# Reshaping a minibinder against the toxin RelE

The binder covered a patch of the bacterial addiction module toxin RelE formed mainly by one helix and the loop after it. In this patch, tryptophan, leucine, isoleucine, proline and tyrosine side chains offered nonpolar surface, flanked by lysines and glutamates.

Target sequence: MRKRTIVFYKEYFQDFFSQQRDKVKDKIIWTLQLIEEIDRVPETYLKHIESTNGLYEIRVQAGSDIFRIFCFFDEGRLIVIANGFQKKTQKTPKKEIERALKIKEEYESEK

Starting binder, 69 residues: EEEIEKLEKEIVELTEAIIVYIEKYKEALKNGSGGKGSLSASTYRKIIKEMIKDLPDLKEELIEKLEEQ

Folding the sequences together gives this model.
Amino acid sequence: MRKRTIVFYKEYFQDFFSQQRDKVKDKIIWTLQLIEEIDRVPETYLKHIESTNGLYEIRVQAGSDIFRIFCFFDEGRLIVIANGFQKKTQKTPKKEIERALKIKEEYESEK
Amino acid sequence: EEEIEKLEKEIVELTEAIIVYIEKYKEALKNGSGGKGSLSASTYRKIIKEMIKDLPDLKEELIEKLEEQ
């Protein structure tokens, strides 16, 4: 039994995903499947972004490549709303968070 | 400093999750799949293997943060 359903909003995630190497794609897919299937997801893989109203990041590392994929919960579904990004550090840049929040706002205005 | 504490808690959390899934794997081997809400033994095994592979990355991040002090 799945614990969560993942939904992709528009093309944001697909555009990012299509550009990645196969090893990165495999790790992303595994991480998404883990989030769908297990009851308590460790913060290693899914974490609330502090100081935001319900924005989460899916956290993926494949070797030295670090990716974050923004999402939020809506009526028991996990809505993936922003392209992931590769970063040099573990810290998520503020402007990426702000971009994700604008996309969340876009989603909420269309409901 | 607060980041170090958060990383330490994250490492403990992942370690505890690995232990939980080891126990689920053992139960799946004894009972086979078929329980409502349970996963197959092979799925549990893959979850354990991938979580174990991710743990060194967290430990390396902790070491980097300690070296920045």

None of these binders was made or assayed, so all structures and outcomes are computed predictions. The binder met the target mainly through two helices. Each candidate carried replacements in the binder and was compared with the baseline, the best design up to that point.

1. K6R/D54N sharply reduced predicted binding, and the starting design remained the baseline. Binder K6 had formed a salt bridge with target E50, while binder D54 had paired with target K27 and hydrogen-bonded to target Y45. Losing the aspartate's charge may have mattered, but the candidate could not be placed reliably on the target, leaving the cause uncertain.

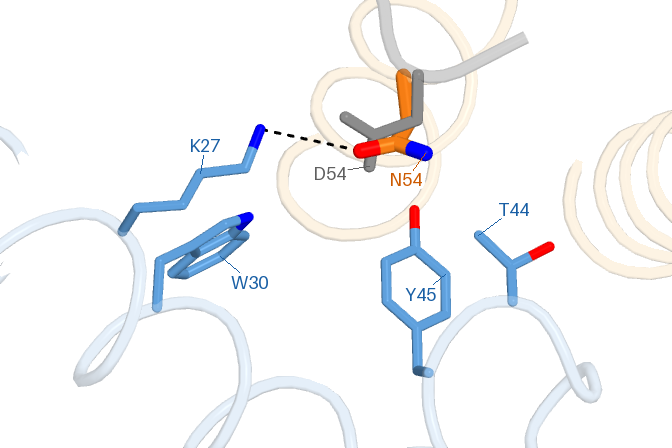
D54N near target K27, W30, T44 and Y45, with the old side chain gray, the new one orange and target residues blue. The close-ups each come from a single predicted structure, whose polar contacts are dashed; only those that persist from model to model count as bonds in the text.

2. With K9R/Y21M, computed binding went up greatly, giving a new baseline. Position 9 made no lasting contact either way. On helix 1, the tyrosine had rested against target I38, whereas methionine also reached L34. The binder shifted, bringing its A17 onto target P42 and its K24 into a salt bridge and backbone hydrogen bond with target E37, although its E10 lost a bridge to target R59. The slimmer, flexible methionine plausibly allowed this repositioning.

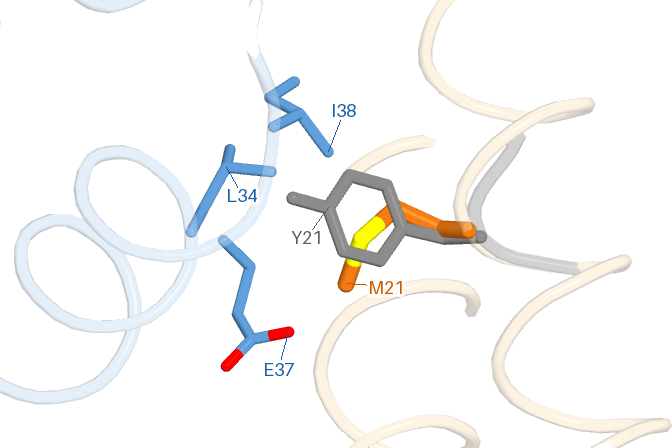
Y21M near target L34, E37 and I38, with the old binder overlaid on the new pose.

3. E50S improved predicted binding and was carried forward. Both side chains lay against target W30 from helix 2. With serine, binder K46 also settled onto that ring, and binder D54 regained its salt bridge with target K27. A small, neutral residue probably left these neighbours more room.

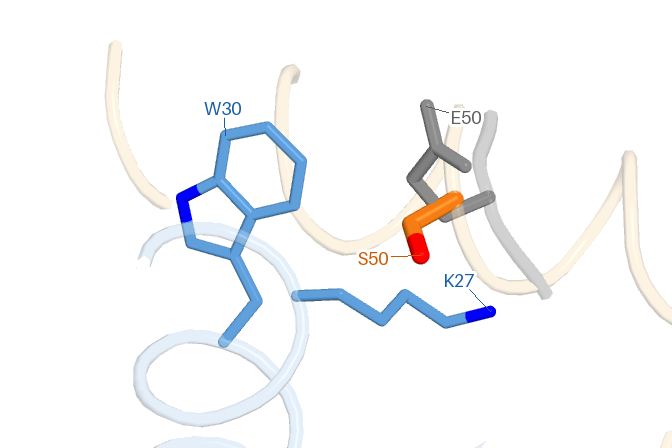
E50S beside target K27 and W30.

4. For E10T/E13G, predicted affinity was lower, and the baseline stood. Binder E10 had contacted target E43 and hydrogen-bonded to target T44, while binder E13 had covered target P42. The shorter residues hardly reached this loop, and glycine may also have loosened helix 1.

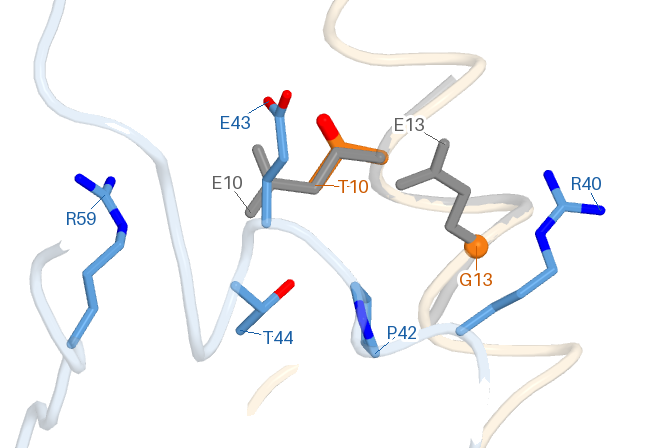
E10T/E13G opposite target P42, E43 and T44.

5. L39T/I47M/D54F sent computed binding far down and was discarded. In the binder's loop, T39 exchanged packing against target Q33 and E37 for a hydrogen bond to E37. Binder M47 added contact with target Q33. Phenylalanine still lay against target Y45 but could form neither of the aspartate's polar bonds, and binder K24 lost its bonds to target E37. These losses probably outweighed the added packing.

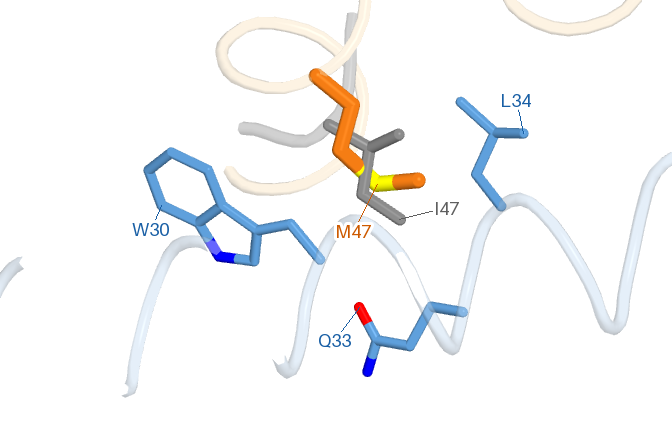
I47M among target W30, Q33 and L34.

6. I22T left predicted binding essentially unchanged and was not kept. Although next to binder M21, neither side chain engaged the target consistently.

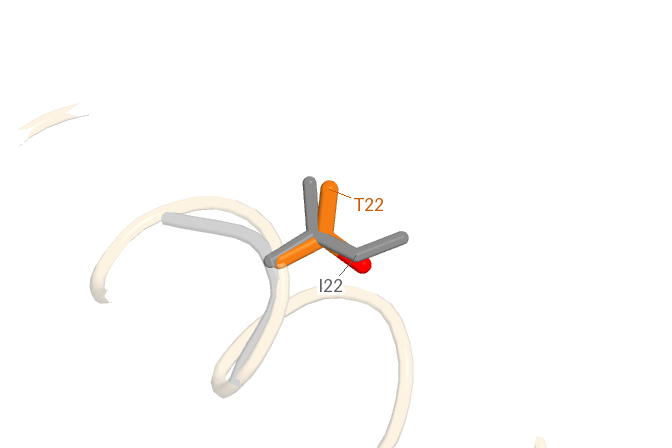
I22T, with no target residue near enough to show.

7. After E13I/L14H/K36R, predicted affinity was lower, so the baseline held. Binder I13 added target R40, and binder H14 spread from target Y45 to P42 and T44, hydrogen-bonding to the latter. Position 36 still only grazed target M1. Binder E10 switched its backbone partner from target T44 to E43, suggesting that the extra contacts disturbed the existing fit.

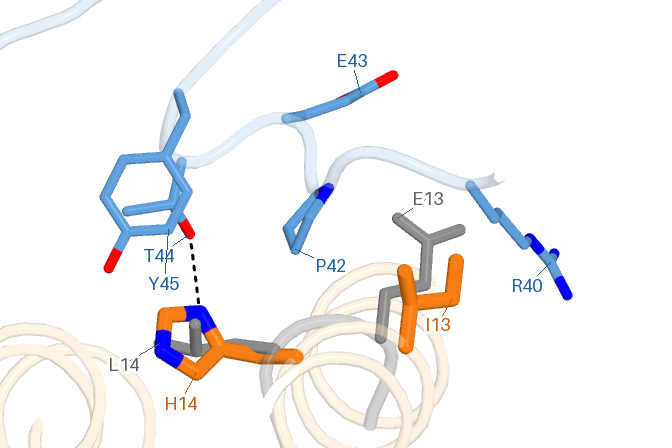
L14H and E13I near target R40, P42, T44 and Y45.

8. E8K/M21F/S50E reduced predicted binding and was set aside. Position 8 stayed out of contact, while phenylalanine touched target L34 and E37 as well as I38. With glutamate back at position 50, binder K46 left target W30 for target D26. Reversing candidate 3 probably contributed, though the aromatic ring may have too.

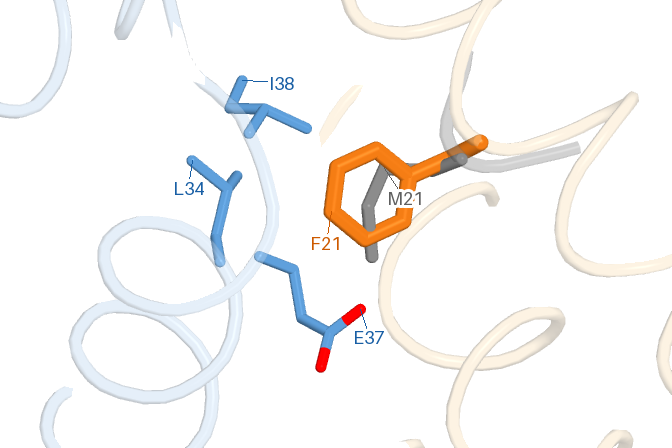
M21F beside target L34, E37 and I38.

9. With M51L/L58Q, computed binding went down steeply, and neither replacement was retained. Leucine met the same target residues as binder M51, L34 and Y45, and position 58 still skimmed target T44. However, binder E10 and K24 lost their hydrogen bonds to the target backbone. Branched leucine may have altered how the helices sat.

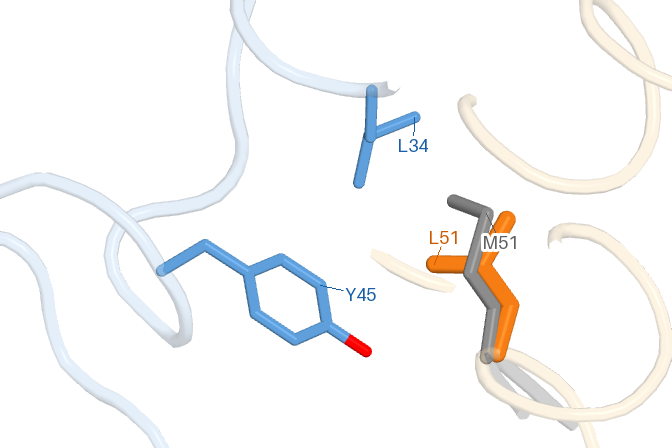
M51L against target L34 and Y45.

10. V20I/M21I/I47Q gave much lower predicted affinity and was dropped. Position 20 remained marginal, and binder I21 added target L34. Glutamine lost the contact that binder I47 had made with target W30, and the salt bridge from binder D54 to target K27 disappeared. A polar amide seems poorly suited to this greasy patch, although it was not tried alone.

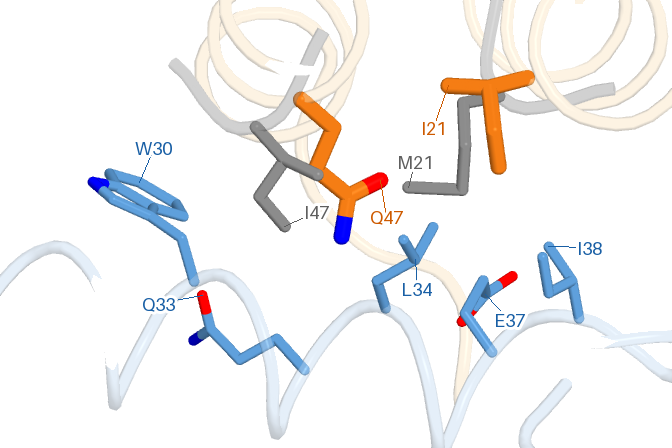
I47Q and M21I near target W30, L34 and I38.

11. E13P reduced predicted binding, leaving the baseline in place. Proline kept contact with target P42, but binder E10 lost its hydrogen bond to the backbone of target T44. Lacking a backbone amide hydrogen, proline may have distorted helix 1.

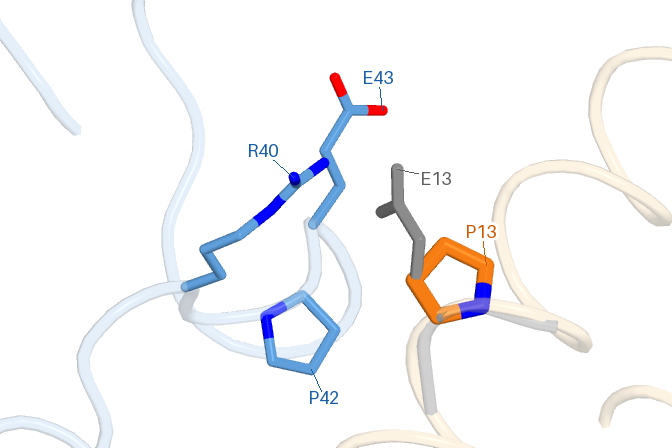
E13P opposite target R40, P42 and E43.

12. For E13M/T43Y, computed binding went down, and the pair was rejected. Methionine added target R40, tyrosine leaned on target Q33, and binder E16 gained a salt bridge with target R40. These added contacts did not explain the decline.

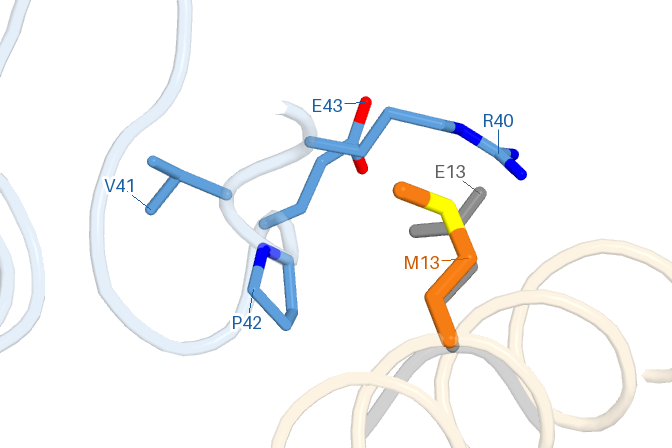
E13M near target R40, V41, P42 and E43.

13. E10L/Y25R/P56A gave higher predicted affinity and became the baseline. Leucine gave up the hydrogen bonds to target T44 but stayed against target E43, which gained salt bridges from binder K6 and R9 and a backbone hydrogen bond from binder E13. Removing a neighbouring negative charge plausibly favored this arrangement. Positions 25 and 56 lay outside the interface, though replacing proline may have steadied helix 2.

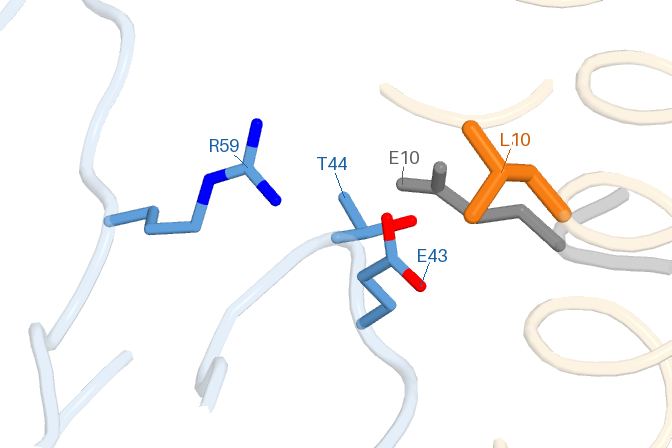
E10L beside target E43, T44 and R59.

14. With E27A/K59E/E68A, predicted binding was about the same, and the baseline stayed. None of these positions held a regular contact with the target, before or after.

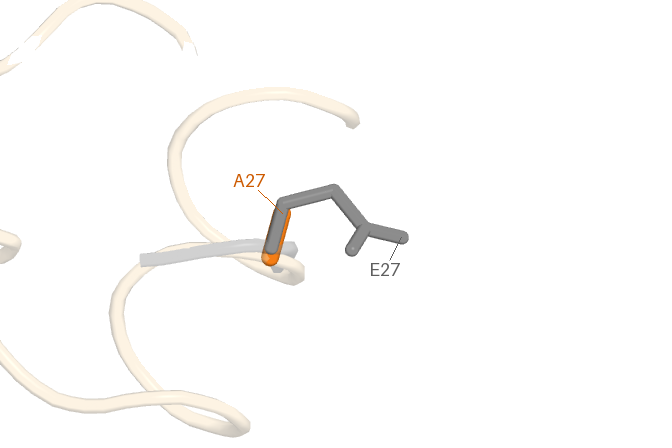
E27A, with no target residue in drawing range.

15. L39N/Y44K/S50I greatly reduced predicted binding and was not adopted. Asparagine lost leucine's packing against target Q33 and E37. Lysine traded tyrosine's hydrogen bond and packing with target E37 for a salt bridge, while isoleucine remained against target W30. Thinner packing around target E37 was one possible cause, and greater bulk at binder position 50 another.

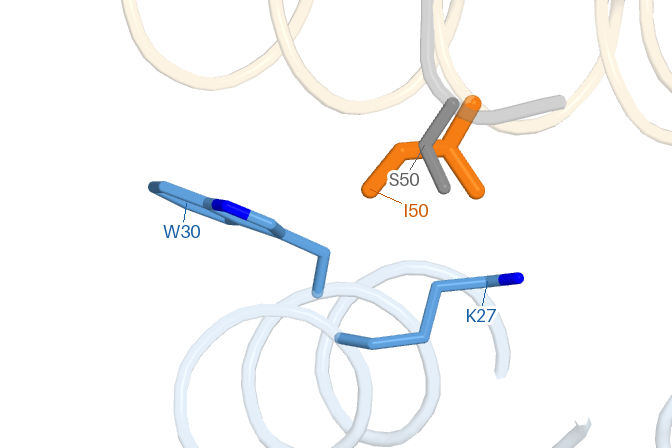
S50I next to target K27 and W30.

16. I52K/E67A left computed binding roughly level and was passed over. Both helix 2 positions stayed clear of the interface.

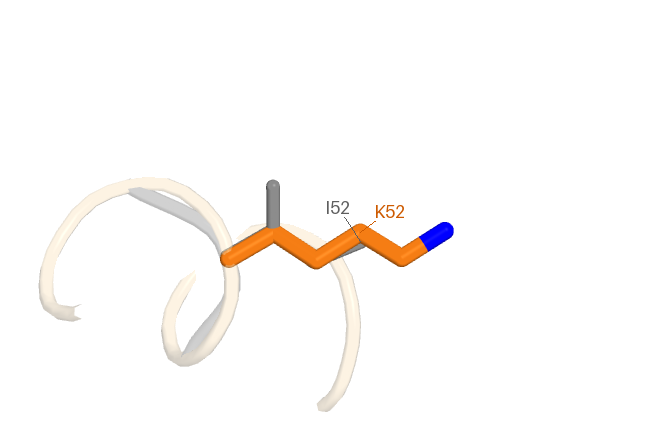
I52K, with no target residue close enough to draw.

17. After I63E, predicted affinity was similar, and the baseline was retained. Neither isoleucine nor glutamate found a steady partner on the target from this part of helix 2.

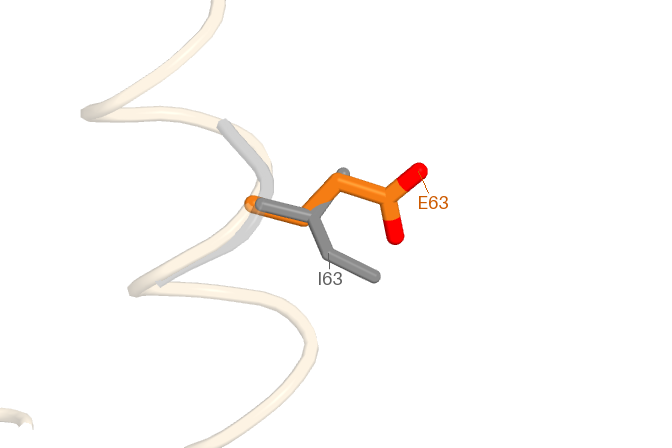
I63E, with no target residue nearby to display.

18. With I4V/K53D, computed binding hardly moved, so neither was kept. Both positions lacked lasting target contacts, and a new one between binder S50 and target K27 brought no evident benefit.

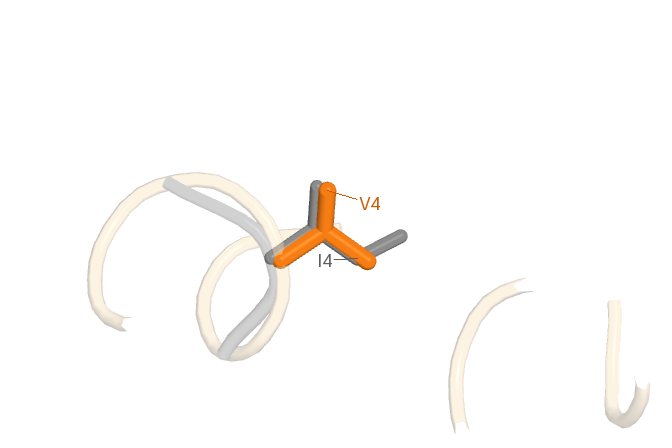
I4V, with the target too distant to be drawn.

19. K59E left predicted binding practically unchanged and was not carried forward. As in candidate 14, the charge reversal fell outside the interface.

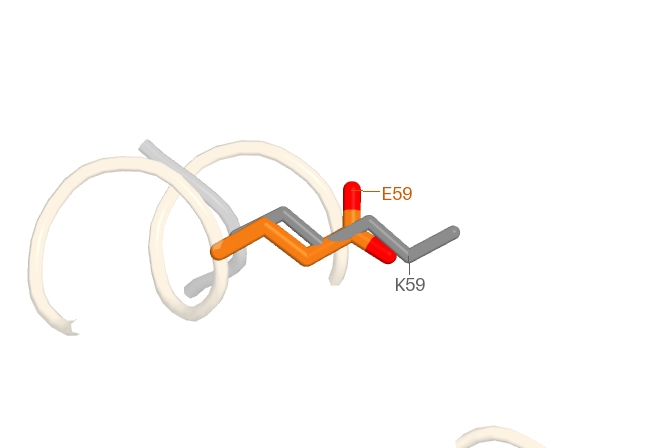
K59E, with no target residue close enough to appear.

The best design overall was candidate 13, carrying K9R/E10L/Y21M/Y25R/E50S/P56A relative to the start. Its predicted binding was greatly improved, and its interface was modelled with confidence.

Final sequence: EEEIEKLERLIVELTEAIIVMIEKRKEALKNGSGGKGSLSASTYRKIIKSMIKDLADLKEELIEKLEEQ

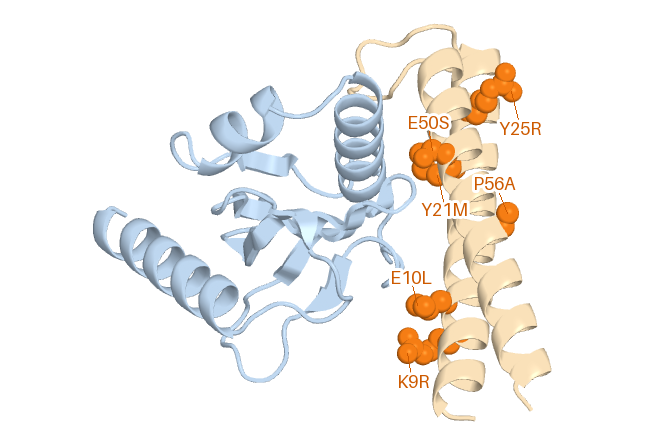
The final complex, with the target pale blue, the binder pale orange and side chains that differ from the start as orange spheres.

Against this RelE surface, the predictions favored a nonpolar centre: binder M21 on target I38, binder I47 on target W30 and L34, and binder M51 on target L34 and Y45. Binder L14 and A17 extended it over target Y45 and P42. Beside target W30, they preferred a small serine to glutamate at binder position 50.

Around that centre, they favored binder D54 bonded to target K27 and Y45, and binder K24, L39 and Y44 gathered around target E37. Target E43 was best matched by positive residues at binder positions 6 and 9, with leucine at 10 and glutamate at 13.

The predictions argued against proline at binder position 13. Less certainly, because the replacements came in groups, they disfavored losing the charge at 54, polar residues at 39 or 47, aromatic rings at 21, and leucine at 51. Extra contacts did not by themselves raise predicted affinity, and candidates altered only outside the interface made little difference.